# Changing a nanobody against a winged helix-turn-helix regulator

The target is a winged helix-turn-helix transcriptional regulator from a Candidatus Lokiarchaeota archaeon.

Target sequence: MSKQIDWDTYSKLISSKYRLDIFLILSKNSLSPKQISLKTKISISHVSRTLKELEELNLVKCLTSEKIKKGKIFAISDESSIYLEEITRNLINKD

Starting nanobody and initial reference, numbered sequentially: QVQLQESGGGSVQPGGSLTLSCAASGYTDGLFAMGWFRQAPGKENEGVAAINLDSGSTTYADSVKGRFTISRDNAKDTVYLRMNSLKPEDTAIYYCASLGIRGSGGRSGIYWGQGTQVTVSS

Predicted starting complex, target first:
């Protein structure tokens, strides 16, 4: 199950500049929405919306638990490595 | 901003070898993958090889499998394309590409170098 790419999810990831950029920056570091905004130059409102979309796709997760609201920290989900590999593989494909 | 500088192009006889280099500089902490493309006269861009900068995993176009090898030097943010058994059909401008975060103003996902010419002729 977790070893297989959901191609609808992959298509949604790569078709949005915001989803792709935020996913890629989080693949290197866990970050808060403010840090993501600063690094990507995407407005905080767009970052927040995009993080929700990526969570719904199971591509990112919030590391800060719901019982402590000290500011949210996000990372890519454990299953996201297969999507990173496919992005790399498709770097040389036609698009 | 990431900057990509290709080198290593030139002219070679059929059957010869060349190694291309692409050095990434500037804002490199957002790089996730690098690869090579080529464009021959009158043809569309063709992907040649790519490498995942984290895992080292590689992929190749069918036309170059067994002849070309992509590798990287983590310490320098540099990738190499070793091209063996070169054919006239490999003649093209070779472009380095990177996948990473570009900040403001750039194209999302992919950044391209200026290209280096490879010519294979007798």
């Amino acid at each position: 199950m977790s070893k297989q790419i959901d191609w609808d999810t992959y298509s949604k990831l790569i078709s949005s500049k915001y989803r792709l950029d935020i996913f890629l920056i989080l693949s290197k570091n866990s970050l808060s929405p403010k840090q993501i905004s600063l690094k990507t130059k995407i407005s905080i409102s767009h970052v927040s919306r995009t993080l929700k979309e990526l969570e719904e796709l199971n591509l990112v997760k919030c590391l800060t638990s719901e019982k402590i609201k000290k500011g949210k920290i996000f990372a890519i989900s454990d299953e996201s490595s297969i999507y990173l590999e496919e992005i790399t593989r498709n770097l040389i494909n036609k698009d | 901003q990431v900057q990509l500088q290709e080198s290593g192009g030139g002219s070679v006889q059929p059957g010869g070898s060349l190694t291309l280099s692409c050095a990434a500089s500037g804002y490199t902490d957002g790089l996730f993958a690098m690869g090579w493309f080529r464009q021959a006269p009158g043809k569309e861009n063709e992907g040649v090889a790519a490498i995942n900068l984290d895992s080292g995993s590689t992929t190749y176009a069918d036309s170059v499998k067994g002849r070309f090898t992509i590798s990287r030097d983590n310490a320098k943010d540099t990738v190499y394309l070793r091209m063996n058994s070169l054919k006239p059909e490999d003649t093209a401008i070779y472009y380095c590409a990177s996948l990473g975060i570009r900040g403001s103003g750039g194209r999302s996902g992919i950044y391209w170098g200026q290209g280096t010419q490879v010519t294979v002729s007798s």

All structures and binding effects described here are predicted by computation, and none has been measured.

1. What happens with Leu31→Tyr in the binder's CDR1 and Ser108→Tyr in CDR3? The mutant underperforms the reference in silico. Leu31 hydrogen-bonds through its backbone to target Lys28, while Ser108 has no stable contact. The mutant cannot be placed reliably on the target, so the effect of each ring is unknown.

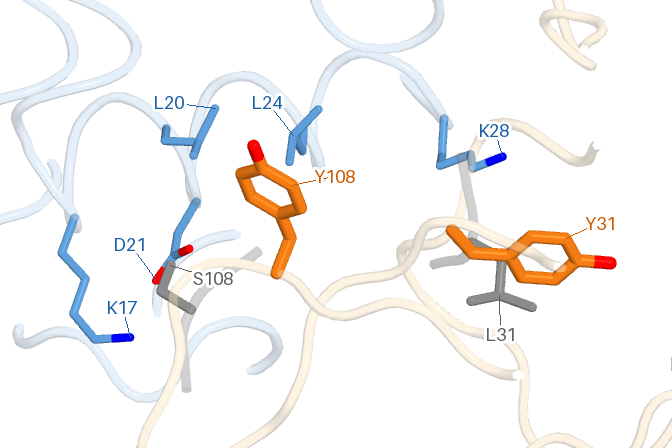
Leu31→Tyr and Ser108→Tyr with target Lys17, Asp21, Leu24 and Lys28, showing old side chains in gray, new ones in orange and target residues in blue. Throughout, dashed lines are the polar contacts of just the one model drawn; the discussion ignores those that don't recur across predictions.

2. How do Met34→Leu (CDR1), Ala50→Leu (CDR2) and Gly103→Thr (CDR3) fare? Together they underperform in silico. In the reference, Ala50 rests against target Leu91, Met34 grazes it and Gly103 has no steady partner. No dependable pose emerges, perhaps because leucine crowds a space that suits alanine.

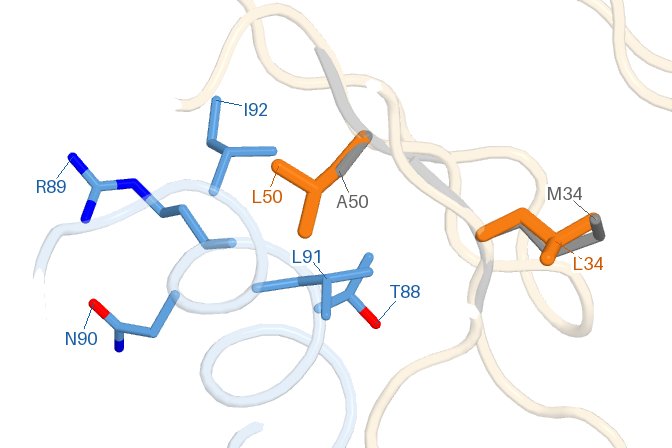
Ala50→Leu and Met34→Leu overlaid on the earlier pose, with target Thr88, Leu91 and Ile92.

3. What about Ala33→Pro in CDR1, with Ser104→Phe and Ile110→Pro in CDR3? This mutant underperforms badly in silico. Ala33 brushes target Thr88 and Leu91, Ile110 packs against Leu91, and Ser104 is free. Proline restricts the backbone and removes a hydrogen-bond donor, which may explain why the mutant's position is uncertain.

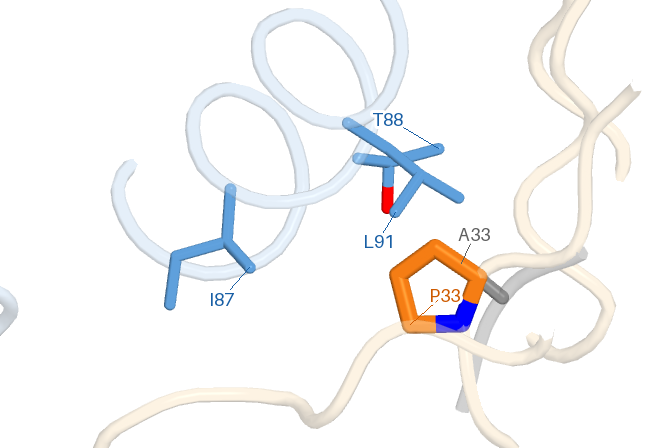
Ala33→Pro overlaid on the earlier pose, with target Ile87, Thr88 and Leu91.

4. Do Asp29→Lys (CDR1) and Ser57→Thr (CDR2) help? In silico, the pair underperforms and finds no clear pose. Ser57 has no lasting contact, but Asp29 lies at the edge of target Lys28, where a positive charge could be repelled.

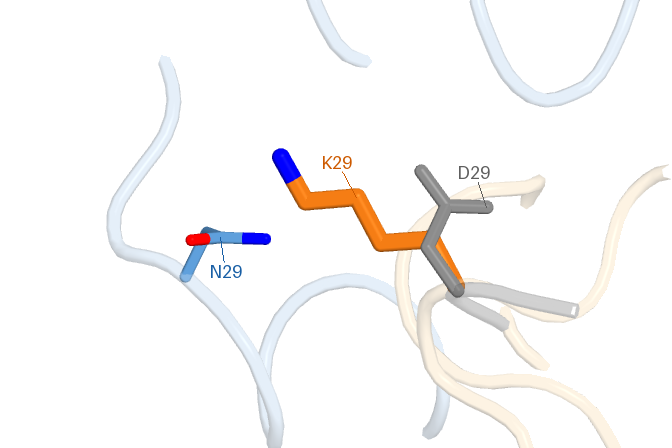
Asp29→Lys overlaid on the earlier pose, with target Asn29.

5. What follows from Leu31→Phe and Gly35→Leu in CDR1? The mutant underperforms in silico. Its placement is too uncertain to show whether the backbone bond from position 31 to target Lys28 survives. Gly35 just reaches target Leu91 and may have little room for a side chain.

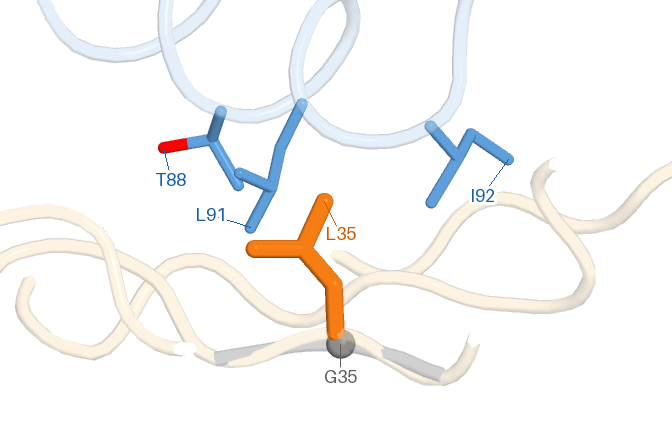
Gly35→Leu overlaid on the earlier pose, with target Thr88, Leu91 and Ile92.

6. How do Ser55→Arg and Thr59→Gly in CDR2 combine with Ser108→Asn in CDR3? They underperform the reference in silico, without a trustworthy pose. Neither serine has a steady partner, whereas Thr59 lies against target Arg89 and Ile92. Glycine cannot supply that packing, a plausible cost.

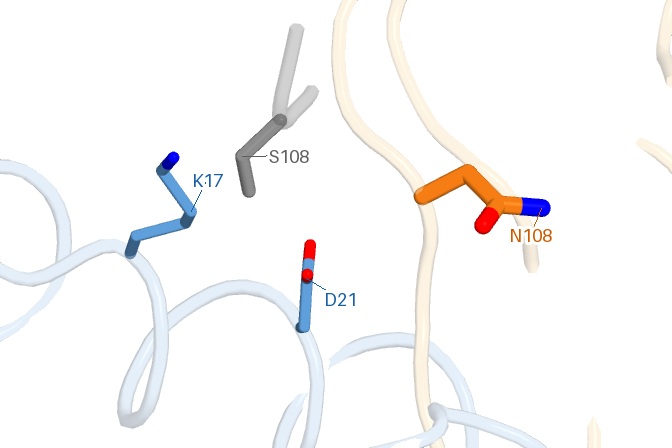
Ser108→Asn overlaid on the earlier pose, with target Lys17 and Asp21.

7. What do Asn52→Arg and Thr59→Gln do in CDR2? The mutant roughly matches the reference in silico, and neither change is kept. Arg52 gives up asparagine's hydrogen bond to target Thr88, but still touches that residue, reaches Leu84 and forms a salt bridge with Glu85. Gln59 keeps target Arg89 and loses Ile92. Binder Asp29, Gly47 and Ser57 gain hydrogen bonds, so gains and losses seem to cancel.

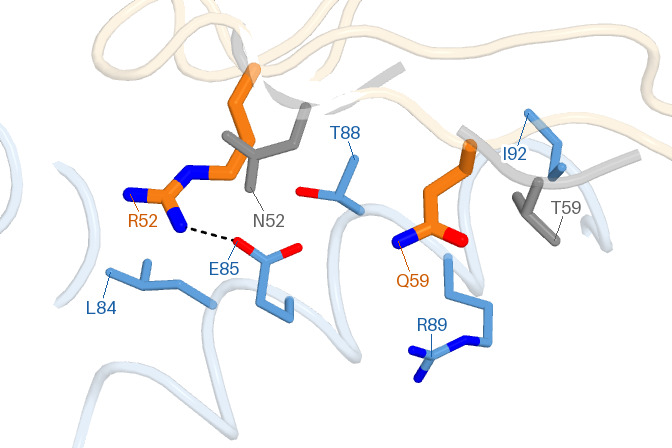
Asn52→Arg and Thr59→Gln with target Leu84, Glu85, Thr88, Arg89 and Ile92.

8. What comes of Ile101→Met and Arg107→Gln in CDR3? The mutant outperforms by a wide margin in silico and becomes the reference. Ile101 touches target Asp21, Leu24, Ile25 and Thr40, of which Met101 retains only Asp21. However, Gln107 settles against target Lys17, where Arg107 had no stable contact, and binder Ser108 now hydrogen-bonds to Lys17 and Asp21. Removing a positive charge near a lysine may let the loop approach, though neither change is tested alone.

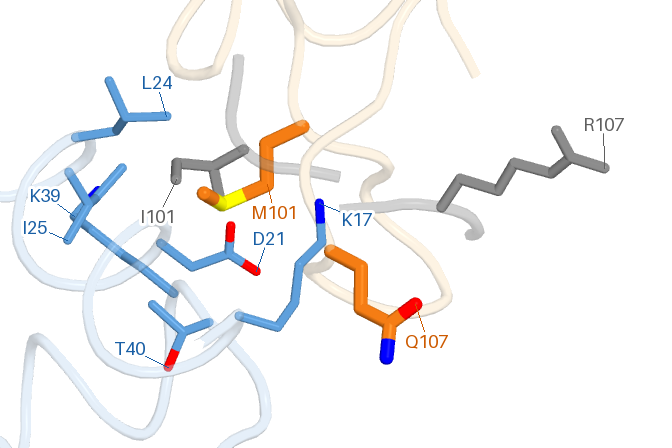
Ile101→Met and Arg107→Gln with target Lys17, Asp21, Leu24, Ile25 and Thr40.

9. How does CDR2 respond to Leu53→Thr and Asp54→Asn? The mutant strongly underperforms the new reference in silico. Asp54's packing and salt bridge with target Lys28 give way to a hydrogen bond from Asn54 to the target's Ser27 backbone. Thr53 only skims Lys28, where Leu53 had no steady contact. The lost charge pair may outweigh new contacts from binder Ala33 and Asn52 to target Thr88.

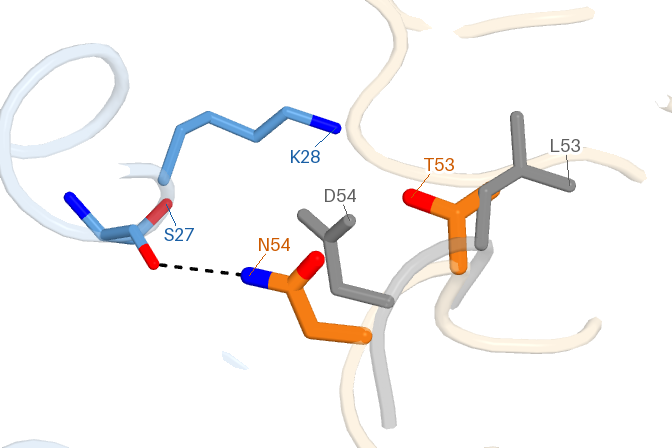
Leu53→Thr and Asp54→Asn with target Ser27 and Lys28.

10. What if Asp54→Asn comes with Ser55→Leu instead? This pair outperforms in silico and is carried forward. Asn54 makes the same trade of target Lys28 for Ser27, but Leu55 packs against target Ser81 and Leu84, which Ser55 did not hold. Binder Asp29 and Asn52 also gain hydrogen bonds to target Lys28 and Thr88, respectively. Compared with the previous mutant, the advantage probably comes from the new hydrophobic contact, though keeping Leu53 may also matter.

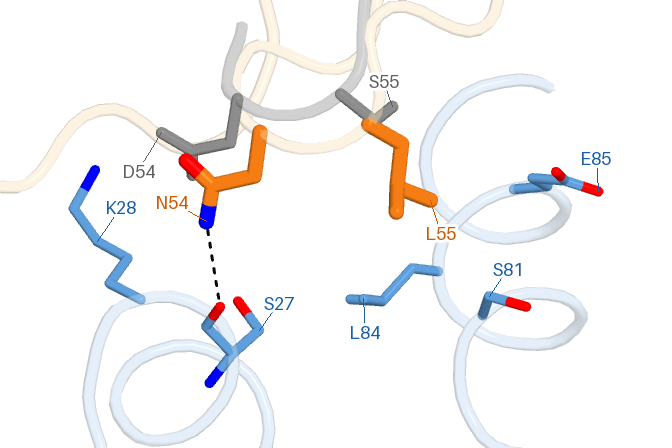
Asp54→Asn and Ser55→Leu with target Ser27, Lys28, Ser81 and Leu84.

11. Do Gly30→Thr and Leu31→Met in CDR1 make a difference? The mutant is about level in silico, so the reference stays. Position 30 remains unengaged, and Met31 keeps the hydrogen bond to target Lys28, which uses the binder's backbone rather than its side chain. Binder Asp29 loses its own bond to Lys28 at little apparent cost.

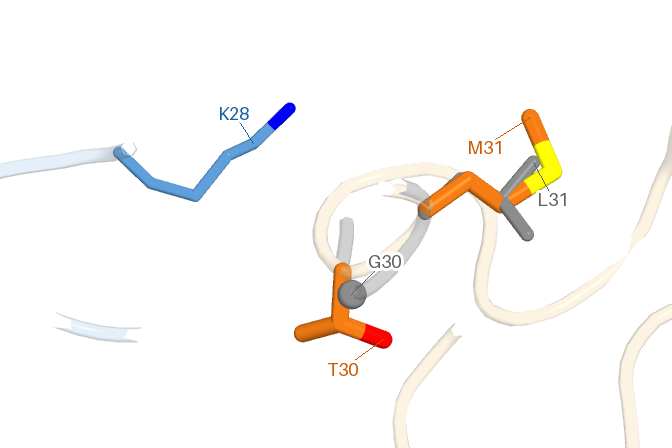
Gly30→Thr and Leu31→Met with target Lys28.

12. What is the effect of Ala50→Asn (CDR2) with Gln107→Glu (CDR3)? The mutant underperforms severely in silico and has no reliable pose. Ala50 lightly touches target Thr88, Leu91 and Ile92, a largely nonpolar patch that may suit asparagine poorly. Gln107 lies against target Lys17, but any attraction glutamate offers there does not rescue the pair.

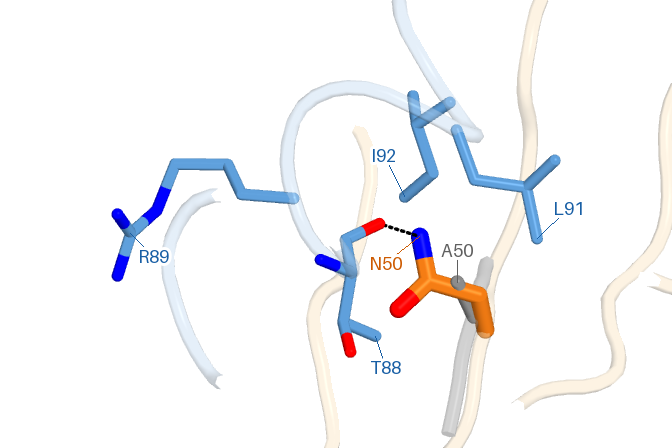
Ala50→Asn with target Thr88, Leu91 and Ile92.

13. How does Gly35→Ala (CDR1) fare alongside Asn52→Arg (CDR2)? In silico it underperforms by a large margin, with its placement unresolved. Arginine replaces the asparagine that hydrogen-bonds to target Thr88, yet mutant 7 tolerated that. Suspicion therefore falls on the added methyl near target Leu91, although the reference has changed since then.

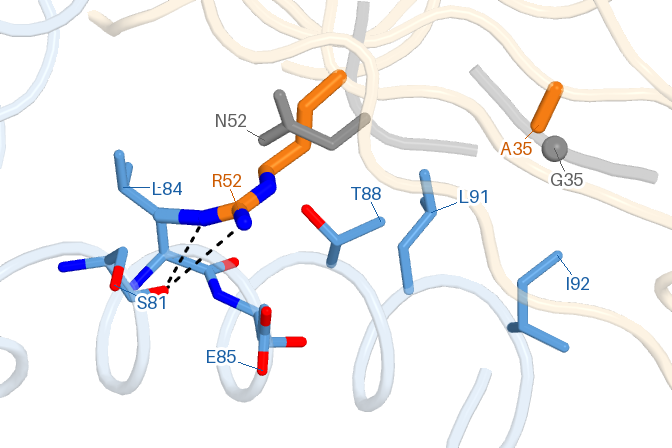
Gly35→Ala and Asn52→Arg with target Glu85, Thr88 and Leu91.

14. What about Leu55→Asp (CDR2) and Met101→Leu (CDR3)? The mutant greatly underperforms in silico and yields no firm pose. Aspartate puts a charge where Leu55 covers target Ser81 and Leu84, probably sacrificing hydrophobic packing. Met101 touches target Thr40 in this reference, and branched leucine may fit differently.

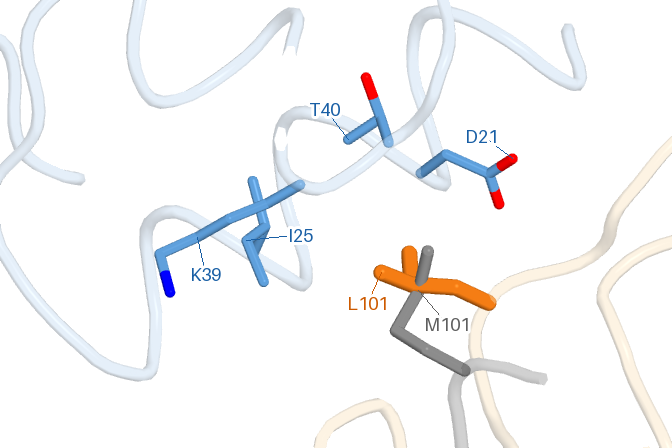
Met101→Leu with target Asp21, Ile25 and Thr40.

15. What results from Leu53→Thr in CDR2, with Gly100→Ala and Gly109→Tyr in CDR3? The mutant outperforms in silico and takes over as the reference. Unlike leucine, Thr53 hydrogen-bonds to target Lys28, a bond it lacked in mutant 9. Positions 100 and 109 still have no steady contact, but replacing glycines may stiffen CDR3, where Leu99 now meets target Leu24 and Met101 meets Ile25. Binder Asp29 swaps its backbone bond to target Lys28 for a salt bridge with Lys39. No single change can claim the gain.

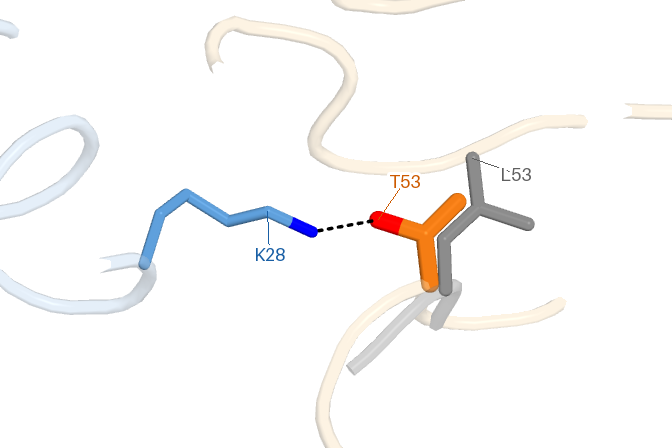
Leu53→Thr with target Lys28.

16. Where do Ala50→Leu (CDR2) and Gly106→Glu (CDR3) lead? The mutant underperforms heavily in silico, and its pose is unclear. Leucine may crowd the target's Leu91 and Ile92, which alanine only grazes. Gly106 forms a backbone-to-backbone hydrogen bond with target Lys39, possibly in a shape that a side chain disturbs.

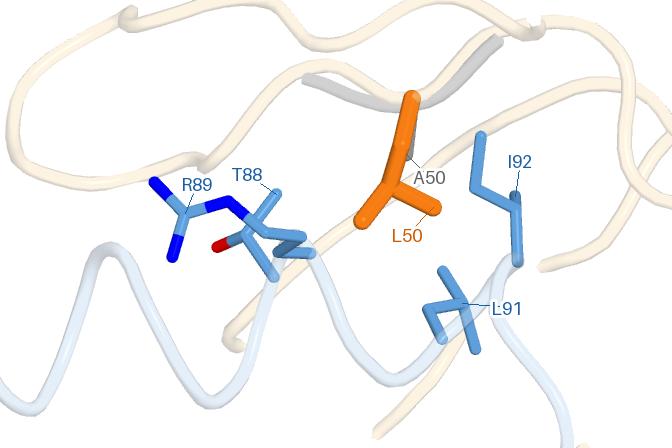
Ala50→Leu overlaid on the earlier pose, with target Thr88, Leu91 and Ile92.

17. How do Ala50→Thr (CDR2) and Gly105→Asp (CDR3) compare? They underperform by a wide margin in silico. Thr50 presses more closely on target Ile92 than alanine does, while position 105 shifts its faint contacts from target Lys39 and Lys41 to Thr40 and Lys41. Binder Phe37 and Leu55 gain packing, but Thr59 loses target Ile92, Met101 loses Asp21, and Gly106 loses its bond to Lys39. The closer fit at one spot appears to come with disruption elsewhere.

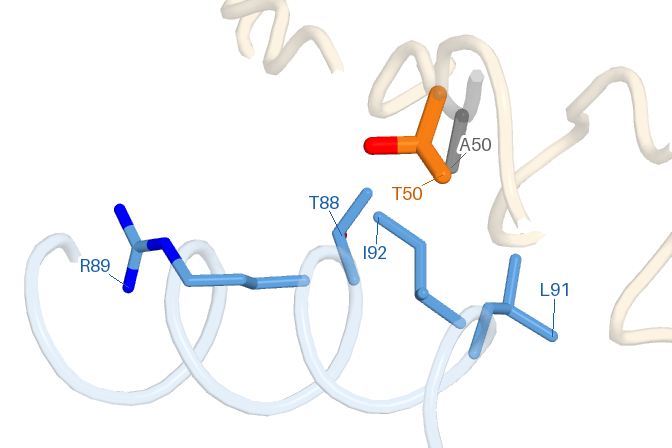
Ala50→Thr with target Thr88, Leu91 and Ile92.

18. What happens with Leu55→Trp (CDR2) and Met101→Lys (CDR3)? In silico the mutant underperforms sharply and cannot be positioned with confidence. Tryptophan may be too large for leucine's place against target Ser81 and Leu84. Lysine could pair with target Asp21, but would also bring a charge to nonpolar Ile25, both of which Met101 touches.

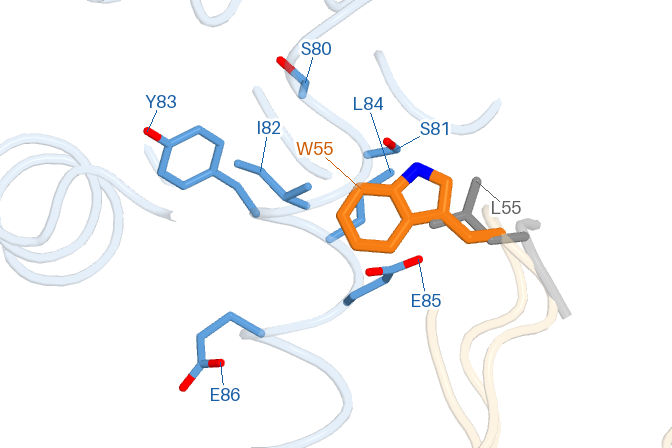
Leu55→Trp overlaid on the earlier pose, with target Ser81, Leu84 and Glu85.

19. What do Ala33→Leu in CDR1 and Gly106→Leu and Ile110→Val in CDR3 produce? The mutant far underperforms in silico, with no settled pose. Leu33 adds bulk near target Thr88 and Leu91, Val110 shortens a side chain resting on Leu91, and Leu106 replaces the glycine bonded to target Lys39. Any of these could be responsible.

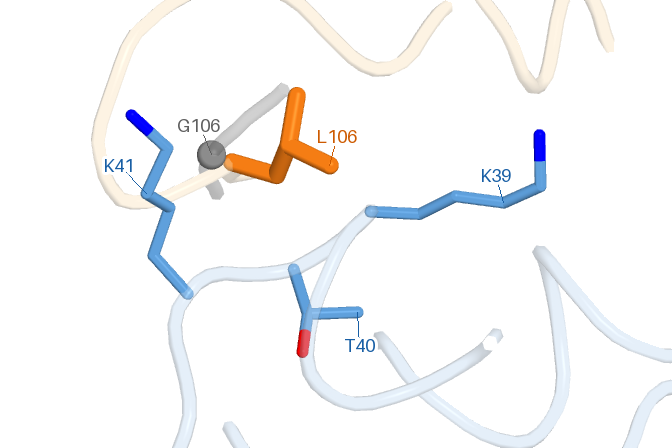
Gly106→Leu with target Lys39, Thr40 and Lys41.

The best design overall is mutant 15, which carries Leu53→Thr, Asp54→Asn, Ser55→Leu, Gly100→Ala, Ile101→Met, Arg107→Gln and Gly109→Tyr. It far outperforms the starting nanobody in silico, and its interface is predicted with confidence.

Final sequence: QVQLQESGGGSVQPGGSLTLSCAASGYTDGLFAMGWFRQAPGKENEGVAAINTNLGSTTYADSVKGRFTISRDNAKDTVYLRMNSLKPEDTAIYYCASLAMRGSGGQSYIYWGQGTQVTVSS

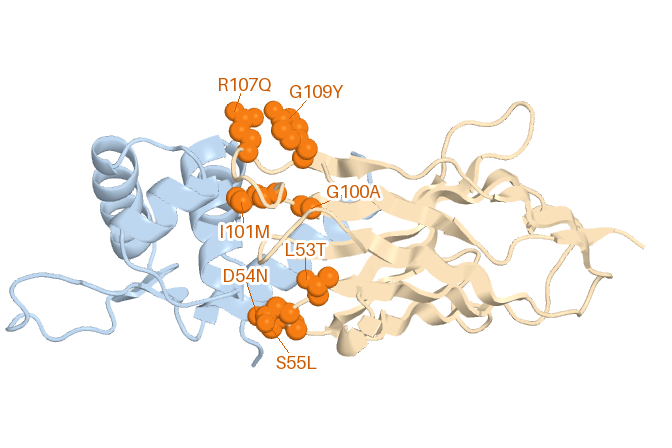
The whole final complex, with the target in pale blue, the binder in pale orange and side chains that differ from the start as orange spheres.

The predictions favor hydrophobic binder side chains along two helical stretches of the target. Phe32, Leu99 and Met101 cover target Leu24 and Ile25, while Leu55, Ile110 and framework Phe37 meet target Leu84, Leu91 and Ile92, respectively. Thr59 adds packing against target Arg89 and Ile92.

Around that core, the predictions favor mostly neutral polar groups: Gln107 and Ser108 at target Lys17 and Asp21, Asn52 at Thr88, Asn54 at the Ser27 backbone and, in the right surroundings, Thr53 at Lys28. Binder Asp29 supplies a negative charge for target Lys39, which also bonds to the backbone of Gly106.

The predictions argue against enlarging binder Ala33, Gly35, Ala50 or Gly106, putting proline at 33 or 110, placing a charge or a large ring at 55, and replacing Met101 with leucine or lysine. Each of these changes appears only alongside others, so the warnings remain inferences.